Nanobody swaps against a DUF3617 domain-containing protein

The binder covers a largely hydrophobic surface of a DUF3617 domain-containing protein from Sphingomonadaceae, where helices, strands and loops bring methionine, leucine and valine side chains together. The binder is a nanobody of 122 residues. All the structures and binding effects described here come from prediction, and none from measurement at the bench.

Target sequence: MKRYATIAAIALAVLAAGCGAKDDKSKDAGTAAGSAARSQEEIRQEAAKLDKPRPGKYRQVSEVKQIDVPGLPSQMADQMKSTLQKSQVNEFCLTSAEAEKGYRDMFHDVGQNRECTYSRFDVDGGKLDAQMECTSKEGGKAVLTLGGTVAEDNSDITVKMDMTGDAQVGGQMKMTVHVNTKRIGDCQG

Starting nanobody: QVQLAESGGGLVQAGGSLRLSCAASGRTSSILSMGWFRQAPGKERDFVAGIIISNGKTYYADSVKGRFTITRDNYKNTLYLQMDSLKPEDTAVYYCKGFVRDDDGYDPYDVWGQGTLVTVSS

A model of the two together, with the target as the first chain:
């Protein structure tokens, strides 16, 4: 199974279980660069500023750094964090064809399971700074902040999630996830 | 997916006992922890008791410690809350919650049951 969108997919799969895509609308008070709500084409153009990844085999490690659930005893929250710090490790092959496409389309398909809008999406010198607001079918809301670095053979992204829901989404939760991706060799086969 | 269904609520006199059940179905192997929360009319939903599935450790709100006992039957995938020495202030809708690892394996999420009403009369 191919996971060629894994870097963007990890950041966006946290939002899984949304409904179909909808046209984005501006919600920011307009000022210069990056203050207005981003259209899909603007996001693609900004994402294209990231260096294209090298083709090869990649290892991605995701680690929960912090969980804050108001109303939960701190000792229980610490145990949940300890259990989740058993890192999720994924390995995938990025083909030459996928690598040549770069990142421009990876953020394009955001929101197929949720209604999501980027309020900020900026790339400068390999640094990503993005913020996304999502609403799920169940009526919960999430604000995701993505920040870090993306280089041709590695990336280091922190995802901060502030999830606020109704009874069906499980109330308030804040979580910080660190995603590290490194090229570990050539694809085999 | 994971689905939770509560049962066992009802009317009970102060000092009495009641046992709540929460049946889990679906991808139950993805459940990392479970717990009970309660919401009295006009109040926010408060933590009551919780259990970590991997090691069985239990946690209780101070207000119920020593009176309530949380347990889980792994074969039936059912969470229980034994409530003893009930007080009128325990009156609330009790919700079962599961903390579940997503199918994609990236981040966990909460699943809630529909709730069961417990009324404690004086």
């Amino acid at each position: 199974m191919k996971r060629y969108a894994t870097i963007a997919a990890i950041a966006l799969a946290v939002l899984a279980a949304g409904c179909g895509a909808k046209d984005d609308k501006s919600k920011d008070a307009g000022t210069a660069a990056g203050s207005a709500a981003r259209s899909q084409e603007e996001i693609r153009q900004e994402a294209a500023k990231l260096d294209k990844p090298r083709p090869g085999k990649y290892r991605q490690v995701s680690e929960v750094k912090q969980i804050d659930v108001p109303g939960l005893p701190s000792q229980m929250a610490d145990q949940m964090k300890s259990t989740l710090q058993k890192s999720q490790v994924n390995e995938f092959c990025l083909t030459s064809a996928e690598a040549e496409k770069g990142y421009r389309d990876m953020f394009h398909d955001v929101g197929q399971n949720r209604e999501c809008t980027y309020s900020r999406f900026d790339v400068d010198g390999g640094k990503l700074d993005a913020q996304m607001e999502c609403t799920s079918k169940e009526g919960g809301k999430a604000v995701l902040t993505l920040g870090g670095t993306v280089a041709e053979d590695n990336s280091d992204i922190t995802v901060k999630m502030d999830m606020t829901g109704d009874a069906q989404v499980g109330g308030q939760m804040k979580m910080t996830v660190h995603v590290n991706t490194k090229r570990i060799g050539d694809c085999q086969g | 997916q994971v689905q939770l269904a509560e049962s066992g609520g009802g009317l009970v006199q102060a000092g009495g006992s009641l046992r709540l059940s929460c049946a889990a179905s679906g991808r139950t192997s993805s459940i990392l922890s479970m717990g009970w929360f309660r919401q009295a009319p006009g109040k926010e939903r408060d933590f009551v008791a919780g259990i970590i599935i991997s090691n069985g450790k239990t946690y209780y709100a101070d207000s119920v410690k020593g009176r309530f006992t949380i347990t889980r039957d792994n074969y039936k995938n059912t969470l229980y809350l034994q409530m003893d020495s009930l007080k009128p202030e325990d009156t609330a809708v009790y919700y079962c919650k599961g903390f579940v690892r997503d199918d994609d394996g990236y981040d966990p999420y909460d699943v809630w049951g529909q709730g069961t009403l417990v009324t404690v009369s004086s």

Numbering runs sequentially along each chain and follows no antibody scheme. At the start, binder residues Phe47, Ile52 and Tyr59 gather around target Met76. Binder Leu32, Phe99 and Pro108 meet target Leu84, with the latter two also reaching target methionines. Every swap is made in the binder, and each design is compared with the baseline, the best design so far.

1. Q: What does p.Asp102Lys + p.Tyr106Leu do in CDR3? A: The design ranks about level with the start, which remains the baseline. Asp102 has no steady partner, whereas Lys102 rests against target Ala17. Tyr106 only grazes target Arg3 and Gln88, while Leu106 packs against target Ser62 and Gln88. These contacts lie outside the methionine-rich patch, which may be why they add little.

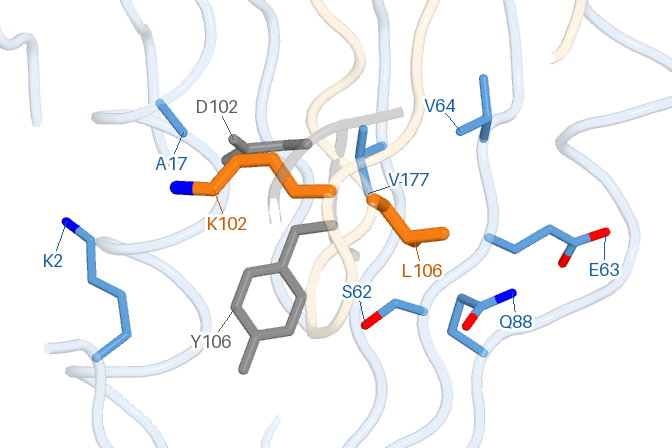
Swaps p.Asp102Lys + p.Tyr106Leu near target Ala17, Ser62 and Gln88, with old side chains in gray, new ones in orange and target residues in blue. In every panel, a dashed line is a polar contact in that particular model; the text counts only contacts that most of the models share.

2. Q: How does p.Ile51Leu + p.Phe99Tyr + p.Tyr106Asn, spanning CDR2 and CDR3, fare? A: It is predicted to destabilize the complex and is set aside. In the baseline, Phe99 sits against target Met80, Leu84 and Met173, while Ile51 and Tyr106 make only glancing contact. The new design has no reliable pose, so the loss cannot be traced to any one swap.

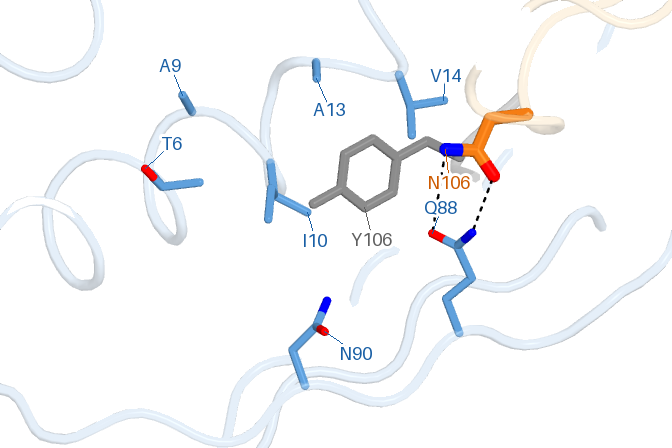
Swap p.Tyr106Asn near target Val14, Gln88 and Asn90.

3. Q: What follows from p.Gly50Leu in CDR2? A: The predicted effect is negative, and the baseline stays. Gly50 just brushes target Met76, and with leucine there the binder finds no convincing placement. Leucine suits methionine chemically, but its bulk may disturb the way neighboring binder residues fit around that side chain.

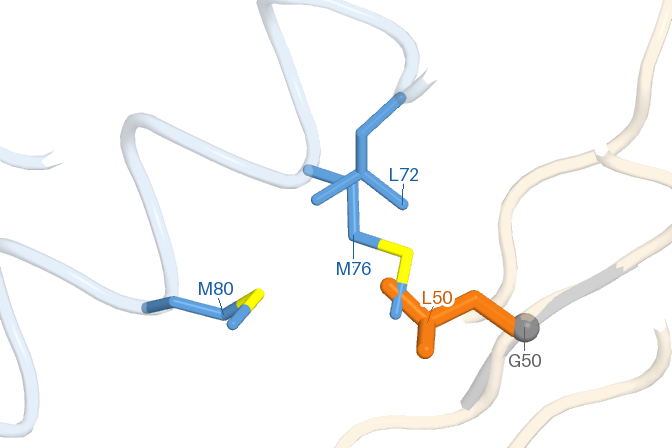
Swap p.Gly50Leu, laid onto the earlier pose, beside target Leu72, Met76 and Met80.

4. Q: What comes of p.Tyr106Leu + p.Asp107Leu in CDR3? A: This design is predicted to bind more tightly and becomes the baseline. The binder repositions, and Leu106 meets target Ile10. Where Asp107 lay against target Val14, Leu107 reaches target Leu144 and Met161 on the strands. Framework Phe37 and Gln39 also pick up target Leu72 and Gln168, respectively. Replacing a charge with a hydrocarbon plausibly suits this oily surface, although neither swap is tested alone.

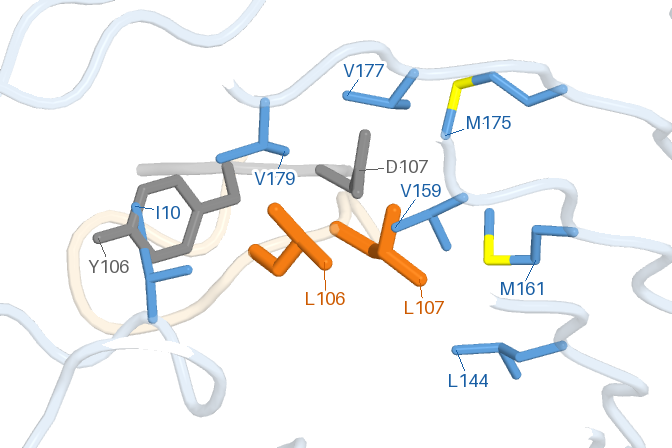
Swaps p.Tyr106Leu + p.Asp107Leu, with the old binder laid onto the new pose, near target Ile10, Leu144 and Met161.

5. Q: Where does the CDR3 pair p.Phe99Tyr + p.Asp104Asn rank? A: It comes out about even, so neither swap is kept. In a shifted pose, Tyr99 retains target Met80 and Met173 and exchanges target Leu84 for Val69 and Leu72. Position 104 stays marginal, skimming target Ala13 instead of Ala9 and Gln112. The patch appears to accept either aromatic ring.

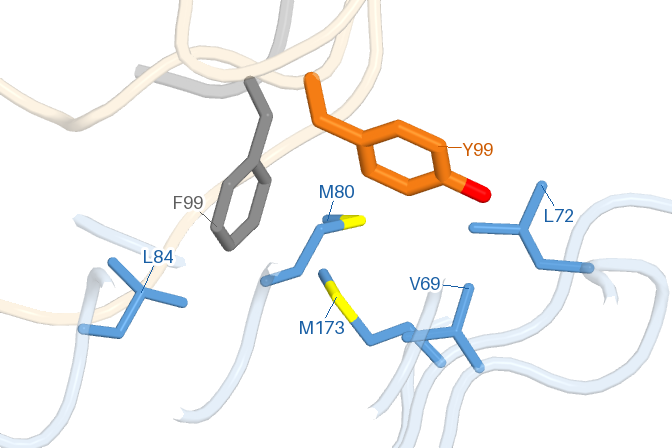
Swap p.Phe99Tyr among target Val69, Leu72, Met80, Leu84 and Met173.

6. Q: What happens with p.Tyr59Phe + p.Phe99Ser + p.Leu106Tyr, in CDR2 and CDR3? A: The combination is computed to be unfavorable and is dropped. Phe59 keeps target Gln75 and Met76 and adds Gln79, while position 106 moves from target Ile10 to Gln88. Ser99 hardly reaches target Met80, giving up the packing that phenylalanine makes there and on target Leu84 and Met173. A small polar side chain probably leaves that patch poorly covered, though the other swaps may share the cost.

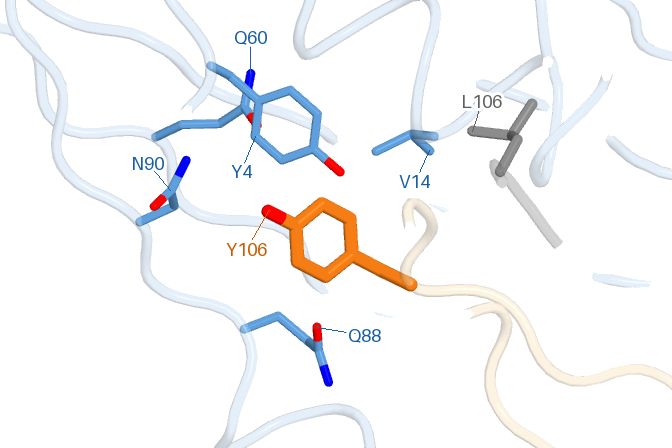
Swap p.Leu106Tyr, with the old binder laid onto the new pose, near target Val14 and Gln88.

7. Q: How does CDR2 respond to p.Gly50Leu + p.Asn55Ser? A: The design ranks lower, leaving the baseline in place. Gly50 and Asn55 lightly touch target Met76 and Gln79, respectively, and after the swaps no dependable pose emerges. Since Leu50 alone behaves the same way in design 3, it is the likelier cause.

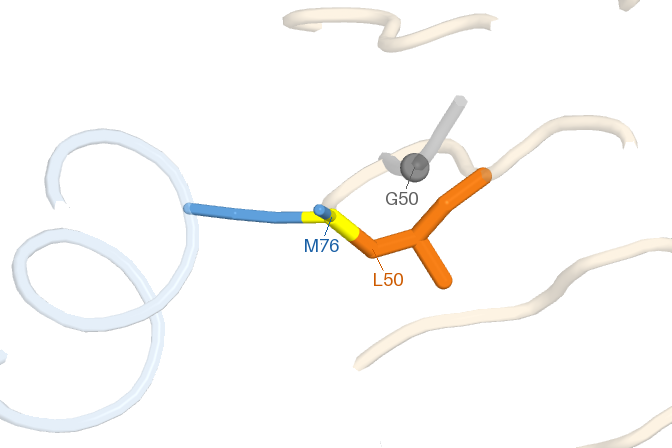
Swap p.Gly50Leu next to target Met76.

8. Q: What does p.Asp102Ile do on its own in CDR3? A: The predicted effect is neutral, and the swap is not kept. Neither aspartate nor isoleucine holds a steady target contact, although the pose moves and binder Leu106 gains target Val14. A hydrophobic side chain presumably offers little when it has nothing to lie against.

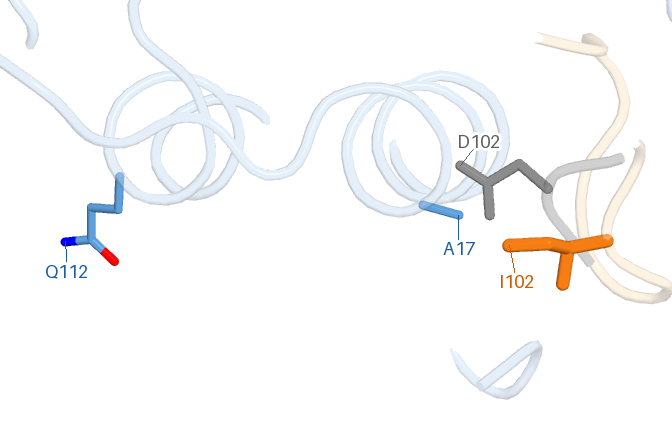
Swap p.Asp102Ile with target Ala17 and Gln112.

9. Q: And p.Ser33Ala + p.Asp102Ile, in CDR1 and CDR3? A: The ranking hardly moves, and the baseline holds. Ala33 packs against target Met80, which serine only grazes, while Ile102 again lacks a partner. As the binder shifts, its Phe37, Gln39 and Phe99 lose target Leu72, Gln168 and Leu84, respectively, perhaps offsetting the small gain.

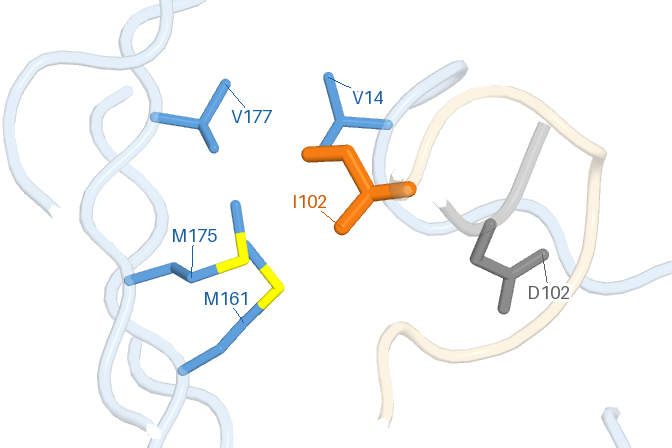
Swap p.Asp102Ile, with the old binder laid onto the new pose, and target Val14, Met161, Met175 and Val177.

10. Q: What is the result of p.Ile52Leu + p.Leu106Gly + p.Leu107Phe, in CDR2 and CDR3? A: Predicted binding is essentially unchanged, so nothing carries forward. Leu52 keeps isoleucine's contacts with target Met76 and Gln79. Gly106 lets go of target Ile10 and only skims Ala13. Phe107 leaves target Leu144 but spreads over Val14, Val159, Met161, Met175 and Val177. The broader ring may make up for the side chain removed next door.

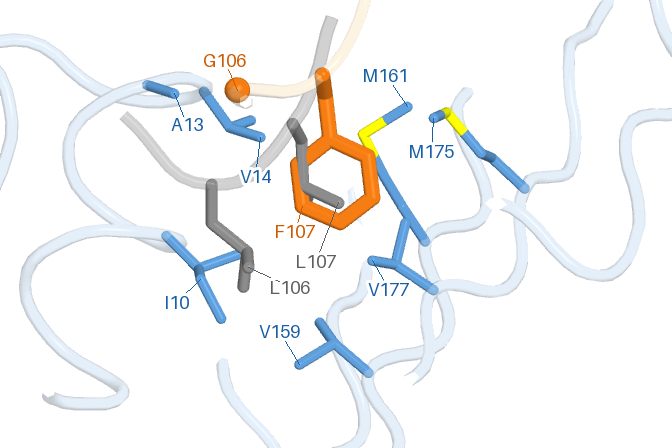
Swaps p.Leu106Gly + p.Leu107Phe near target Ile10, Val14, Met161, Met175 and Val177.

11. Q: How does p.Leu32Ile + p.Phe99Tyr + p.Asp102Ile, in CDR1 and CDR3, compare? A: It is predicted to stabilize the complex, and all three swaps enter the baseline. Ile32 stays on target Leu84, Tyr99 trades that residue for target Met163 while keeping Met80 and Met173, and Ile102 brushes target Ala17. In the adjusted pose, binder Arg101 packs against target Leu84 and hydrogen-bonds to the backbone of target Thr83 and Leu84. Tyr99 and Ile102 appear separately in earlier neutral designs, so the gain may depend on the combination, or on Ile32, which is not tested alone.

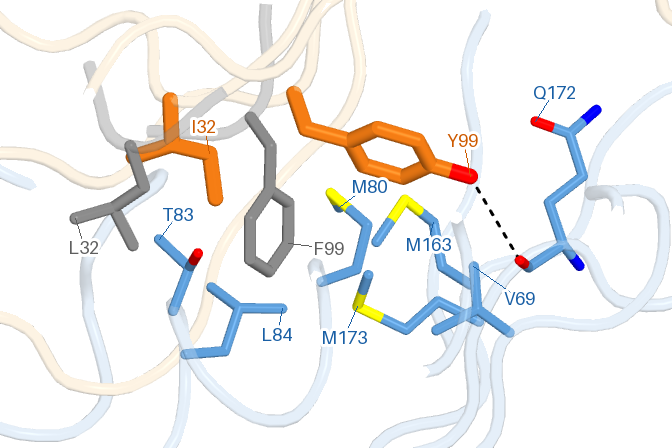
Swaps p.Leu32Ile + p.Phe99Tyr near target Met80, Leu84, Met163 and Met173.

12. Q: What does p.Ile32Leu + p.Ser33Asn + p.Arg101Asn bring to CDR1 and CDR3? A: The design ranks far lower and is discarded. No trustworthy pose remains. In the baseline, Ile32 and Ser33 rest on target Leu84 and Met80, and Arg101 bonds to the helix backbone despite the like charge of target Lys86 nearby. Asparagine may be too short to replace arginine, or too bulky and polar beside target Met80, but these effects cannot be separated.

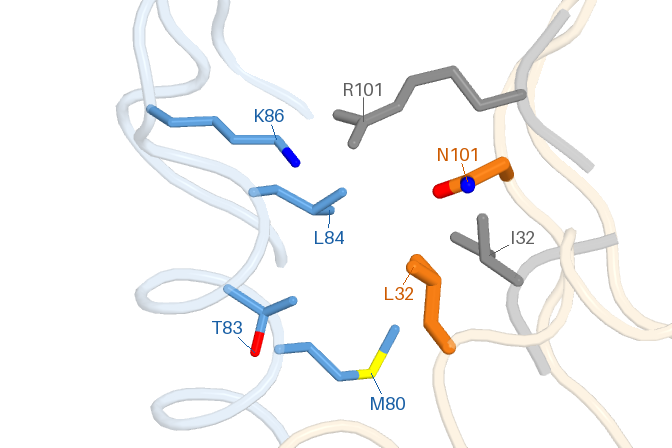
Swaps p.Ile32Leu + p.Arg101Asn near target Met80, Thr83, Leu84 and Lys86.

13. Q: What is the effect of p.Pro108Leu in CDR3? A: The swap is computed to be favorable and joins the baseline. Leu108 keeps proline's contacts with target Leu84, Met173 and Met175, though not Met161. The pose shifts, so that binder Gln1 touches target Glu138 and binder Arg27 forms a salt bridge with it. Binder Tyr99 exchanges target Met163 for Val69, and Arg101 loses its backbone bonds. This single swap earns the credit, perhaps because leucine fits the methionines better or frees the loop from proline's constraint.

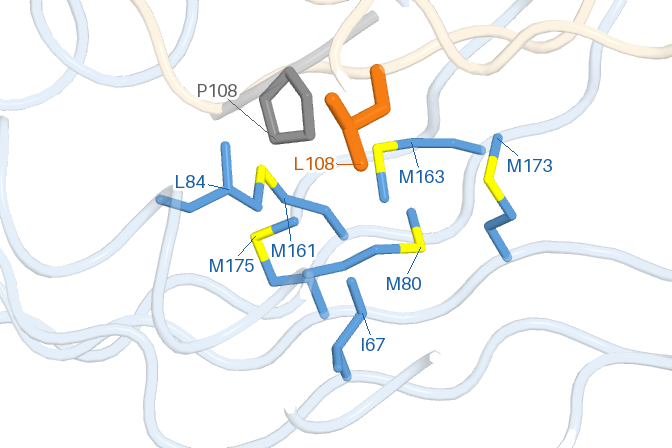
Swap p.Pro108Leu among target Leu84, Met161, Met173 and Met175.

14. Q: How does p.Gly105Thr + p.Tyr109Glu play out in CDR3? A: It ties, roughly, with the baseline and is not adopted. Thr105 packs against target Val14, which glycine scarcely reaches. Tyr109 lies on target Glu138, whereas Glu109 forms a salt bridge with target Arg114. Meanwhile, binder Arg27 loses its bridge to target Glu138, and binder Leu106 loses a backbone hydrogen bond to target Val14. The gains and losses seem to cancel.

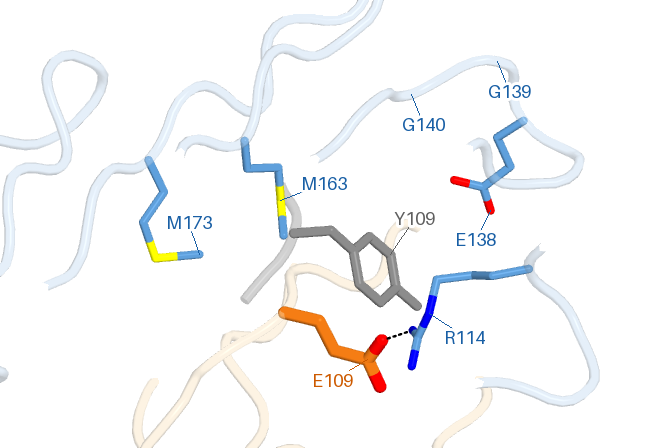
Swap p.Tyr109Glu near target Arg114 and Glu138.

15. Q: What about p.Ser33Arg + p.Asp110Ala, in CDR1 and CDR3? A: The predicted effect is strongly negative, and the baseline stands. The binder has no credible placement. Arginine puts a long, charged side chain where serine nestles against target Met80. Alanine removes the carboxylate of Asp110, a residue that hydrogen-bonds to the backbone of target Gly165 and touches target Met173. Either change could be responsible.

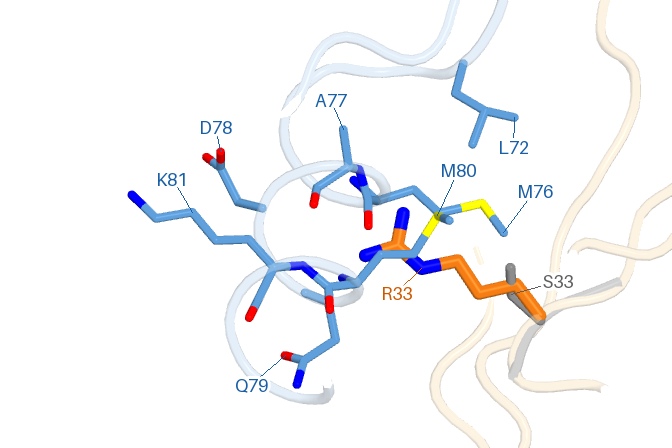
Swap p.Ser33Arg, laid onto the earlier pose, near target Met76, Gln79 and Met80.

16. Q: Where does p.Gly50His + p.Leu106Val, in CDR2 and CDR3, land? A: This design is predicted to bind more weakly and is left behind. His50 packs against target Met76, but the pose moves, parting binder Ser33 from target Met80 and binder Arg27 from target Glu138. Val106 keeps target Val64 and Val177 and adds Ser62, yet loses leucine's contacts with target Leu84 and Gln88 and the backbone bond to Val14. Added bulk at position 50, shorter reach at 106, or both may explain the decline.

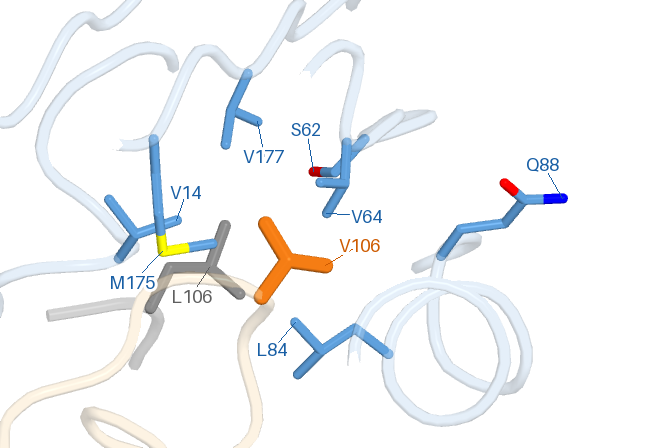
Swap p.Leu106Val near target Val14, Val64, Leu84, Gln88 and Val177.

17. Q: What does p.Lys57Leu + p.Tyr99Val change in CDR2 and CDR3? A: The pair is computed to be about neutral, and the baseline is retained. Leu57 packs against target Gln79 in place of lysine's hydrogen bond. Val99 gives up target Val69 and Leu72 but holds Met80 and Met173, and binder Leu108 gains target Met163. Position 99 may therefore need nonpolar contact with those methionines more than it needs a ring.

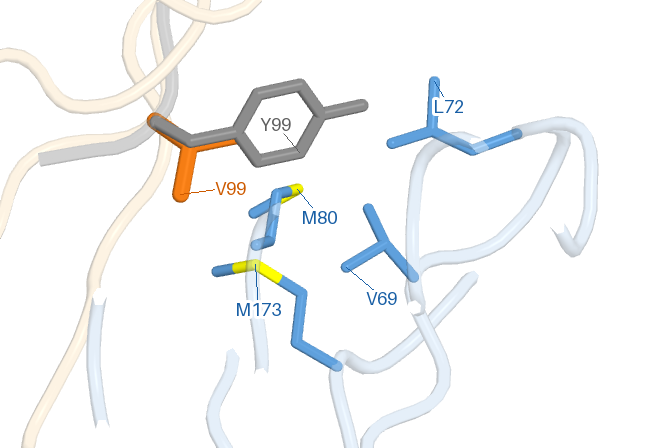
Swap p.Tyr99Val among target Val69, Leu72, Met80 and Met173.

18. Q: How does p.Ser33Ala + p.Arg101Lys + p.Tyr109Glu, in CDR1 and CDR3, fare? A: It ranks lower, and none of the swaps is kept. Ala33 still rests on target Met80. Lys101 only grazes target Leu84 and lacks arginine's hydrogen bond to target Ser87. Position 109 moves from target Glu138 to Ala17, and binder Gln1 and Arg27 also leave Glu138. Ala33 and Glu109 each occur in neutral designs, which casts suspicion on Lys101 without isolating it.

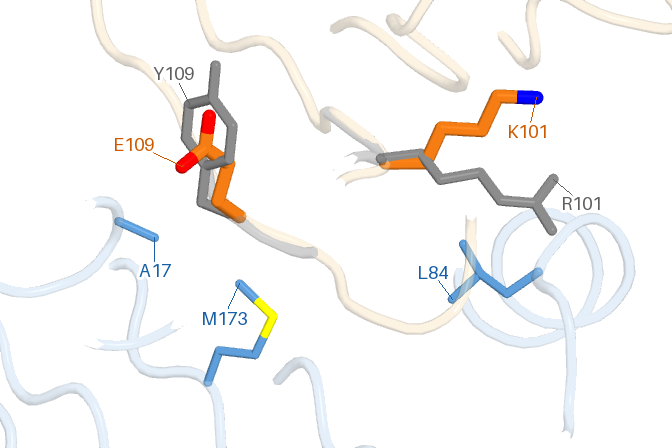
Swaps p.Arg101Lys + p.Tyr109Glu, with the old binder laid onto the new pose, near target Ala17, Leu84 and Met173.

The best design overall is design 13, which carries p.Leu32Ile + p.Phe99Tyr + p.Asp102Ile + p.Tyr106Leu + p.Asp107Leu + p.Pro108Leu. It ranks far higher than the start, and its interface is predicted with confidence.

Final nanobody: QVQLAESGGGLVQAGGSLRLSCAASGRTSSIISMGWFRQAPGKERDFVAGIIISNGKTYYADSVKGRFTITRDNYKNTLYLQMDSLKPEDTAVYYCKGYVRIDDGLLLYDVWGQGTLVTVSS

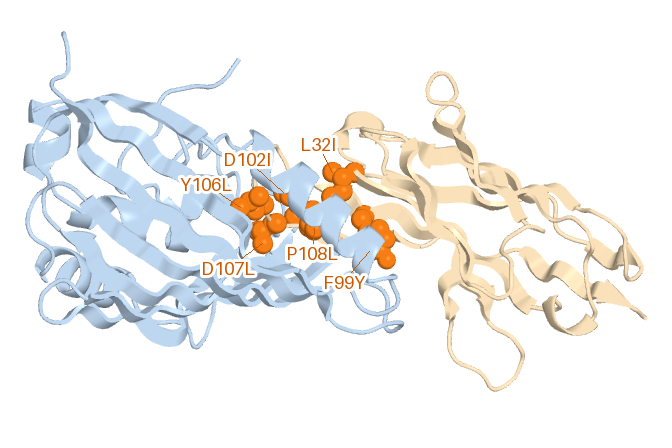
The whole final complex, with the target in pale blue, the binder in pale orange and the side chains that differ from the start as orange spheres.

Against this target, the predictions favor a hydrophobic stretch in CDR3. In the final pose, binder Leu106 meets target Val64, Leu84 and Val177, Leu107 meets target Leu15 and Met163, and Leu108 meets target Leu84, Met173 and Met175. Position 99 suits a side chain that can pack against target Met80 and Met173, such as tyrosine, phenylalanine or valine. Binder Ile32 rests on target Leu84, while Phe37, Phe47, Ile52 and Tyr59 cover the stretch from target Leu72 to Gln79, and Trp112 covers target Val169.

Around this core, the favored design has polar contacts from binder Arg101 to target Ser87, Asp110 to the backbone of target Gly165, and Arg27 to target Glu138, though none is tested alone. The predictions lean toward glycine at binder position 50 and a small residue at 33, and the clearest swap to avoid is leucine at 50. Designs with histidine at 50, asparagine or arginine at 33, serine at 99, or a replacement for Arg101 or Asp110 also rank lower, always alongside other swaps. Extra contacts alone are no guarantee of a predicted gain, since a shifting pose often gives up others.